# Nanobody replacements against an NADPH-dependent FMN reductase

The target is an NADPH-dependent FMN reductase from Bacillaceae. Its site combines a helical face, bearing both nonpolar and charged side chains, with a neighbouring strand.

Target sequence: MKIAVISGTLVGSKPAVLAIQAVERLKQKNIEVVYINFKDYEFEFCDGRSIEEYNKDTKDLICLLEDVQGFIISTSILHGLIPGILKNFFEVMPMSIFRNKIFGYIASAGNEKHYLAIEYSLKPLASYLNAISLPKYVLSLSSDFNKSGEIINEGIVTEIEELVNNIIHTASNISA

Starting nanobody sequence: EVQLVESGGGLVQAGGSLRLSCVASGISLSRKLTAWYRQPPGNERDWVATIDNQIIVYADSVKGRFTVSRDNAKNTLYLQMNSLEPEDTATYYCWDNKYDIWGQGTLVTVSS

Computed backbone of the complex, before any changes:
Amino acid sequence: MKIAVISGTLVGSKPAVLAIQAVERLKQKNIEVVYINFKDYEFEFCDGRSIEEYNKDTKDLICLLEDVQGFIISTSILHGLIPGILKNFFEVMPMSIFRNKIFGYIASAGNEKHYLAIEYSLKPLASYLNAISLPKYVLSLSSDFNKSGEIINEGIVTEIEELVNNIIHTASNISA
Amino acid sequence: EVQLVESGGGLVQAGGSLRLSCVASGISLSRKLTAWYRQPPGNERDWVATIDNQIIVYADSVKGRFTVSRDNAKNTLYLQMNSLEPEDTATYYCWDNKYDIWGQGTLVTVSS
């Protein structure tokens, strides 16, 4: 079983901190992990060109992700919505990468009401891509972190562990 | 071709310090997700710390005592271990995410 963990933003460090927690929980359960941090990639905007015409970074992502059974997407919420780079990622990647795959979500937000970006943006997008969203997700707030960016609310780590358990369980039942 | 080689392990008294090195060849550690793990004798491999670009995340058991750093010019990941305790006794491994490879490990023994 192979699970992708995506730090799906260019803004802030908290999404990567949370993503790393998910990576380590997956590795503890002997799951093969593909970790993607968007800060390490030079994305081009979706402009209608064929896949072969995109840069090496884009084509490398396609190769890395085509055999993945599930995605844990860790992102920031910017102005109440998902970051533009995350939206562009979903526009550029072939839909076949996502079809029948399991999506789990982690968001770093400034406000509890930002769960709406998950419910009204990410989940409908996943449904359009024929992906299966886990109903439970992790929403972290600034108060869950100290000034150094470390998680101080252990409840968030527990929720990430539960999310990891849920994606493994769901992906195993679909493959079986 | 692609290798990770750990070094710097040894015997140290409780309260002491050690610095481990992980030298990479055939890959660049710059800006990549890499990690330290350890395997205590007769036990499962435990996570120690992960670095992703400038972001470092530590396991709770080592937080405040261990420090990760990276020297891009030497393509080397470091683990500075302070205030060592007998339960820190383990073989320490570095791991690279991109190639999913491990080093051979370096043994650290902390005596009481």

All structures and binding outcomes here are computed, not measured. Residues are numbered sequentially along each chain, not by an antibody scheme. The starting nanobody serves as the first running best.

## 1. R31H

R31H leaves predicted binding about the same. Binder Arg31, in CDR1, only grazes target Lys39 and Asp40, and histidine makes no steady contact, so little seems to be at stake. Arg31 stays.

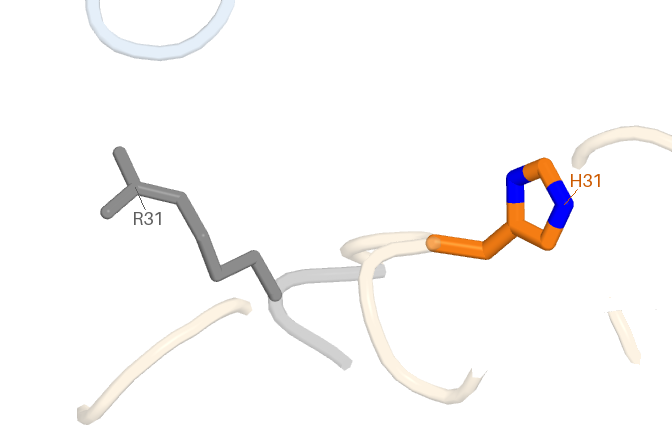
R31H, with the old binder overlaid on the new pose, the old side chain gray and the new orange; target residues, blue in close-ups, are too distant to appear. Dashes in these pictures mark polar contacts in a single prediction; some don't hold up in repeat predictions, and the text doesn't count them.

## 2. V57E

V57E is predicted to weaken binding greatly. Binder Val57, in CDR2, rests against target Val17 and Ile20, whereas the mutant has no reliable pose. Placing a charged group on this nonpolar helix patch probably costs too much lost hydration. Valine is retained.

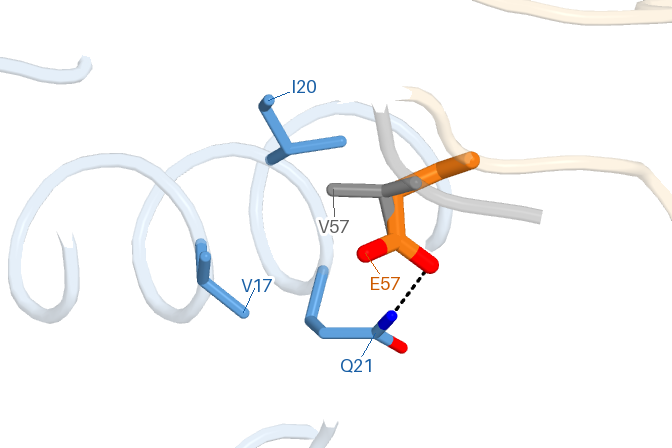
V57E beside target Val17, Ile20 and Gln21.

## 3. T50Y and D52E

With T50Y and D52E, the modelled interface deteriorates sharply. In CDR2, binder Thr50 touches target Ile20 and hydrogen-bonds to Glu24. Binder Asp52 lies against target Tyr35 and hydrogen-bonds to it and to Asn37, despite the like charge of nearby Asp40.

The mutant cannot be placed confidently and is dropped. Both new side chains are longer and may disrupt these bonds, but their effects are not separated.

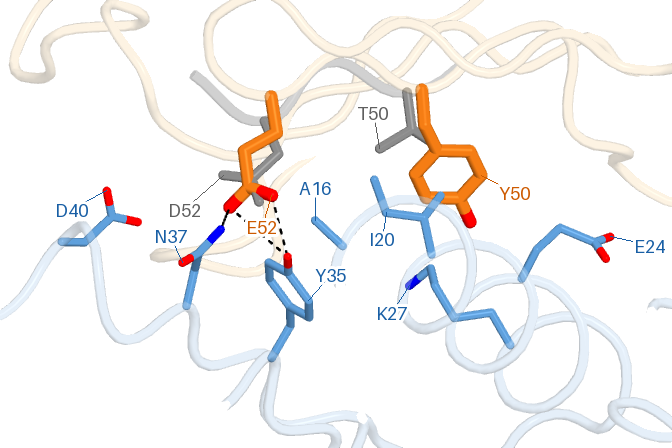
T50Y and D52E with target residues including Ile20, Glu24, Tyr35 and Asn37.

## 4. V57Q and N97W

Together, V57Q and N97W are predicted to weaken binding severely. Before the change, binder Val57 covers target Val17 and Ile20, while Asn97 in CDR3 hydrogen-bonds to the backbone of target Tyr35. No dependable pose emerges afterwards. Polar glutamine may suit the nonpolar patch poorly, though tryptophan could also contribute. Neither is kept.

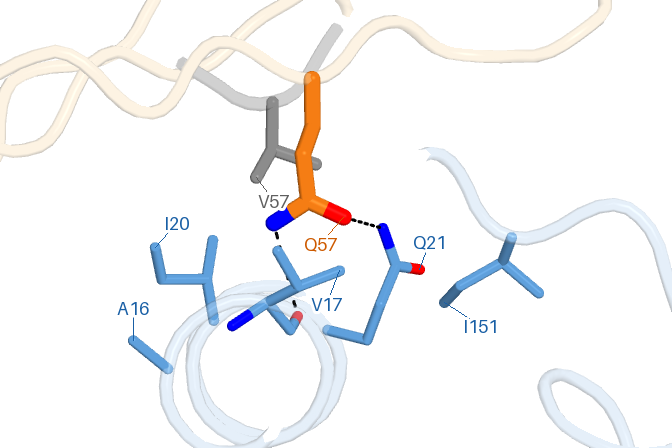
V57Q with target Ala16, Val17, Ile20, Gln21 and Ile151.

## 5. T50N and V57L

The modelled interface deteriorates greatly under T50N and V57L. Binder Thr50 and Val57 both meet target Ile20, and the mutant's placement is uncertain. Leucine is still nonpolar and asparagine can still hydrogen-bond, which suggests that shape matters at one or both positions. The compact, beta-branched originals remain.

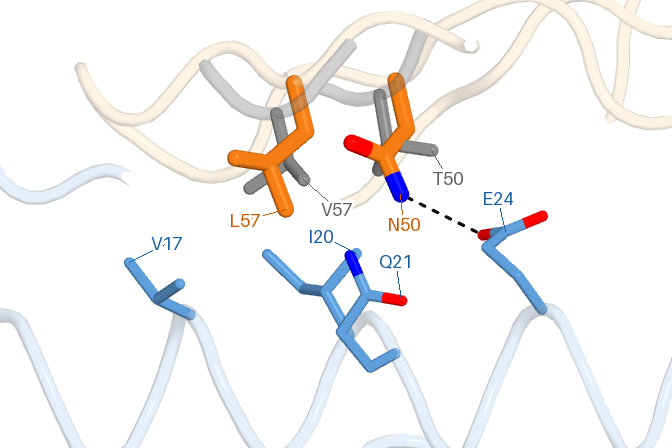
T50N and V57L near target Val17, Ile20, Gln21 and Glu24.

## 6. L33F and T50D

L33F with T50D is predicted to make binding much weaker. Binder Leu33, in CDR1, leans on target Tyr35, and binder Thr50 bonds to target Glu24. Aspartate might repel that glutamate, but there is no trustworthy pose to inspect, and phenylalanine's share is unknown. The pair is discarded.

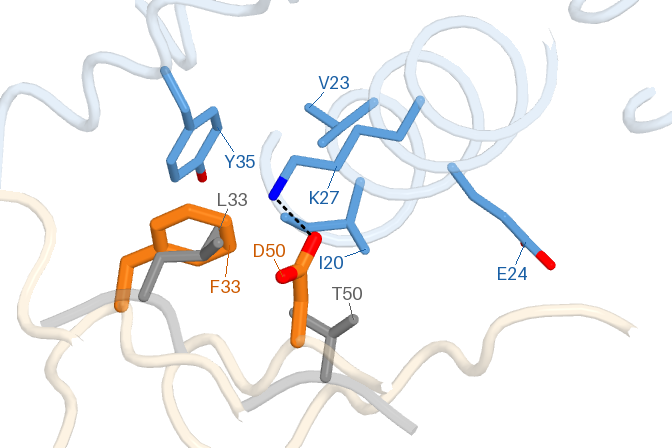
L33F and T50D with target Ile20, Val23, Glu24, Lys27 and Tyr35.

## 7. I55Y

After I55Y, the modelled interface deteriorates severely. Binder Ile55, in CDR2, sits against target Ser13, while the tyrosine mutant finds no convincing pose. The ring may be too large for the space beside the helix. The running best is unchanged.

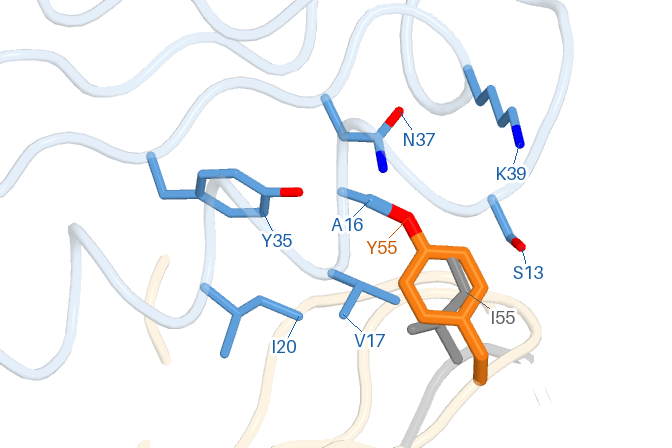
I55Y with target residues including Ser13, Ala16, Val17 and Ile20.

## 8. R31N and D52F

R31N and D52F bring a large predicted weakening of binding. Binder Arg31 has only marginal contacts, but binder Asp52 hydrogen-bonds to target Tyr35 and Asn37. A phenylalanine side chain cannot make those bonds, a plausible cause that this pair does not isolate. The mutant lacks a reliable pose and is set aside.

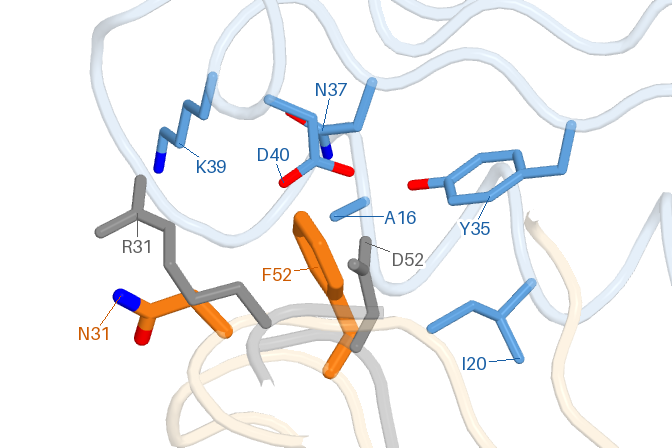
R31N and D52F with target residues including Tyr35, Asn37, Lys39 and Asp40.

## 9. L33N and D52Y

Combining L33N and D52Y makes the modelled interface deteriorate steeply. Binder Leu33 and Asp52 both press against target Tyr35, and their replacements leave the binding mode unresolved. Reduced nonpolar contact, disrupted hydrogen bonds or both could be responsible. Neither replacement goes forward.

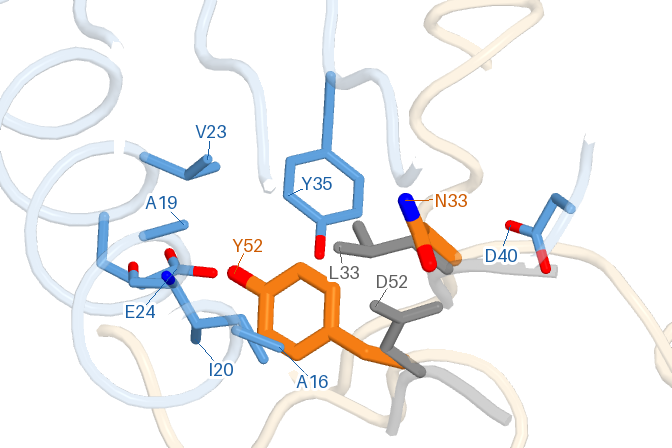
L33N and D52Y overlaid on the earlier design's pose, with target residues including Ile20, Glu24, Tyr35 and Asp40.

## 10. R31K

R31K has no appreciable effect on the modelled interface. Binder Arg31 brushes target Lys39 and Asp40, and lysine, also positive, brushes only Asp40. Such light contacts seem to contribute little. Arginine stays.

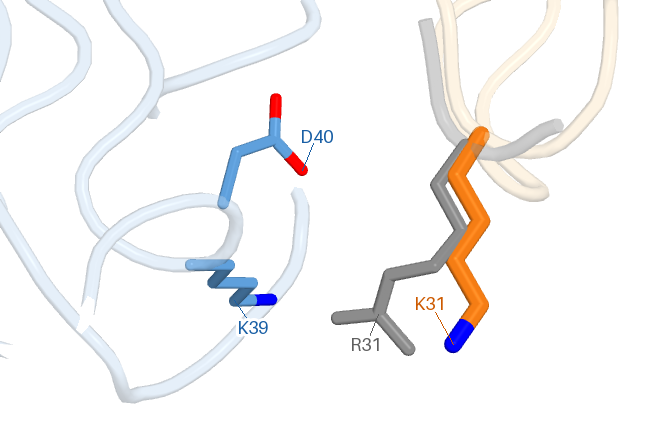
R31K beside target Lys39 and Asp40.

## 11. I55V

I55V is predicted to strengthen binding. Where binder Ile55 meets target Ser13, valine nestles against Ser13, Ala16 and Val17. Binder Asn53 also gains a hydrogen bond to target Asp40.

Losing one carbon may let CDR2 settle closer to the helix, a reading consistent with the loss seen for bulky tyrosine here. This mutant becomes the running best.

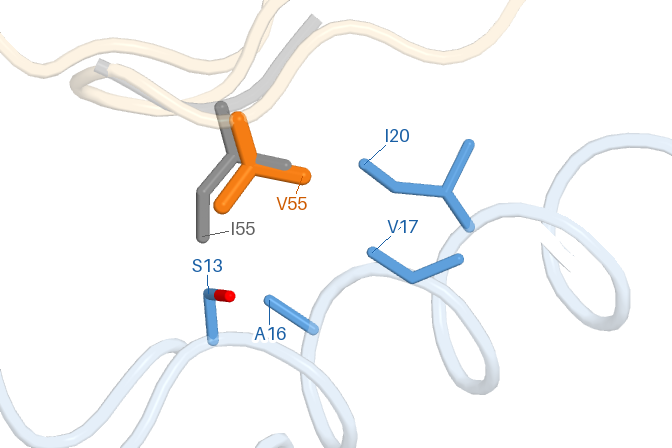
I55V with target Ser13, Ala16, Val17 and Ile20.

## 12. R31Y

Predicted binding holds roughly steady with R31Y. In the running best, binder Arg31 now hydrogen-bonds to the backbone of target Lys39, whereas tyrosine merely skims target Asp40. That bond appears dispensable, in keeping with the tolerance of histidine and lysine. The replacement is not adopted.

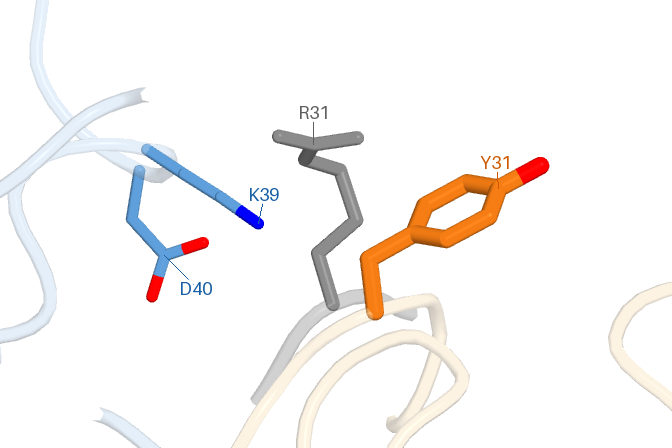
R31Y beside target Lys39 and Asp40.

## 13. N53T and V57Y

N53T plus V57Y is predicted to weaken binding drastically. Binder Asn53 supplies the bond to target Asp40, and binder Val57 fits against target Val17 and Ile20. Threonine might not reach its partner, or tyrosine might crowd the helix. The mutant has no credible pose, and both originals stay.

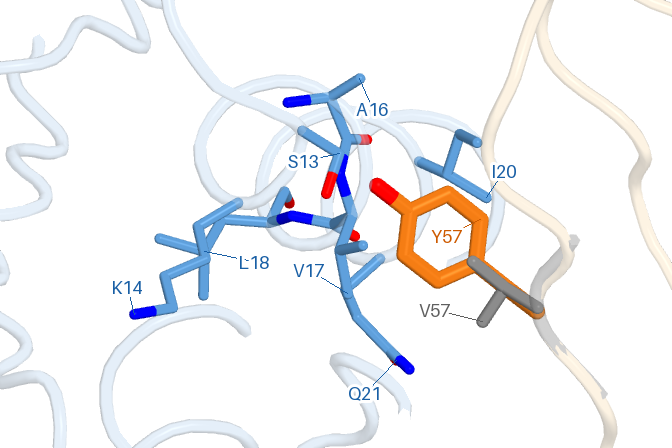
V57Y overlaid on the earlier design's pose, with target residues including Val17, Ile20 and Gln21.

## 14. A35Y

The modelled interface deteriorates heavily with A35Y. Binder Ala35, in CDR1, only just reaches target Glu24, and the mutant cannot be positioned with confidence. A light contact need not mean spare room, and the ring probably crowds the helix or neighbouring binder side chains. Alanine is retained.

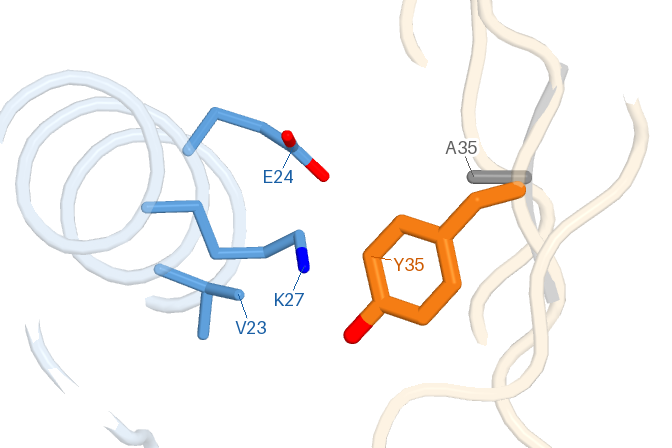
A35Y overlaid on the earlier design's pose, with target Val23, Glu24 and Lys27.

## 15. L33Y and N97Y

With L33Y and N97Y, the modelled interface improves. Binder Leu33 contacts only target Tyr35; tyrosine keeps that contact, extends to Ile20 and Val23, and hydrogen-bonds to Glu24. Binder Asn97 only grazes target Val33 and Tyr35 in the running best, while its replacement lies against Val34 and Tyr35 and bonds to the latter's backbone. Binder Val57 also gains contact with target Gln21.

Tyrosine offers a broad ring with a polar tip, which plausibly suits this mixed surface of helix and strand. The gain belongs to the pair, and both enter the running best.

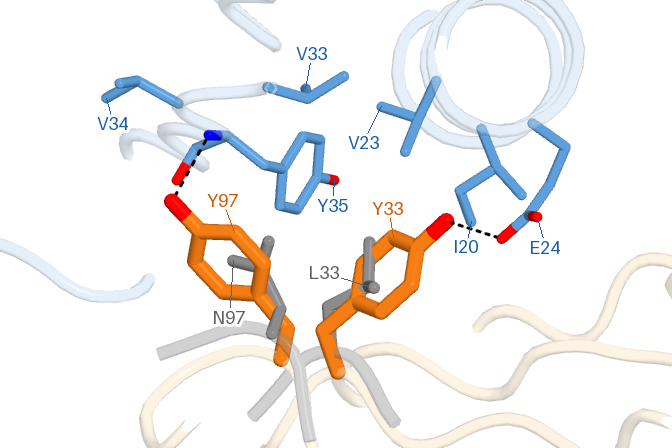
L33Y and N97Y with target Ile20, Val23, Glu24, Val33, Val34 and Tyr35.

## 16. S28T and K32G

S28T and K32G together are predicted to strengthen binding. Neither CDR1 position touches the target steadily, before or after. Elsewhere, binder framework residue Tyr37 gains packing against target Glu24, while binder Thr50 loses its hydrogen bond to that residue.

These contacts do not explain the gain, though a change in loop conformation is possible. Both replacements are carried forward.

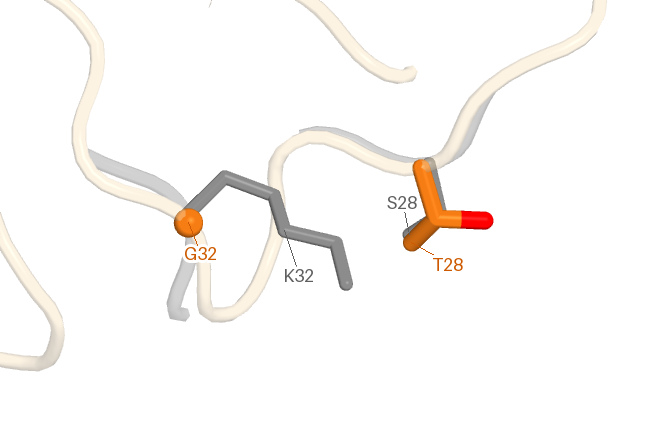
S28T and K32G, with no target residue near enough to be drawn.

## The overall best

The best design carries S28T, K32G, L33Y, I55V and N97Y. Its interface is modelled with confidence, and its predicted binding is far better than that of the starting nanobody.

Final sequence: EVQLVESGGGLVQAGGSLRLSCVASGITLSRGYTAWYRQPPGNERDWVATIDNQVIVYADSVKGRFTVSRDNAKNTLYLQMNSLEPEDTATYYCWDYKYDIWGQGTLVTVSS

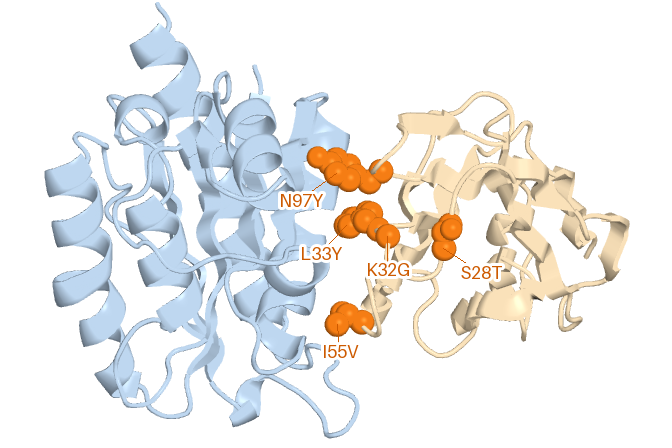
The whole final complex, with the target pale blue, the binder pale orange and side chains that differ from the start as orange spheres.

## What this target wants from a binder

Along the target helix from Ser13 to Gln21, the predictions favor compact, beta-branched side chains: binder Val55, Val57 and Thr50. They also favor a pair of binder tyrosines, with Tyr33 bridging helix and strand and Tyr97 lying along target Val34 and Tyr35.

Short polar binder residues provide hydrogen bonds, Asp52 to target Tyr35 and Asn37, and Asn53 to target Asp40. Binder Tyr37, Trp47 and Trp95 cover target Glu24 and Lys27, although no mutant tests them. Binder position 31 tolerates several side chains without predicted benefit.

The predictions disfavor glutamate at binder position 57 and tyrosine at 35 or 55. They also argue for keeping Thr50, Asp52 and Asn53, with less certainty because those residues are replaced only in double mutants.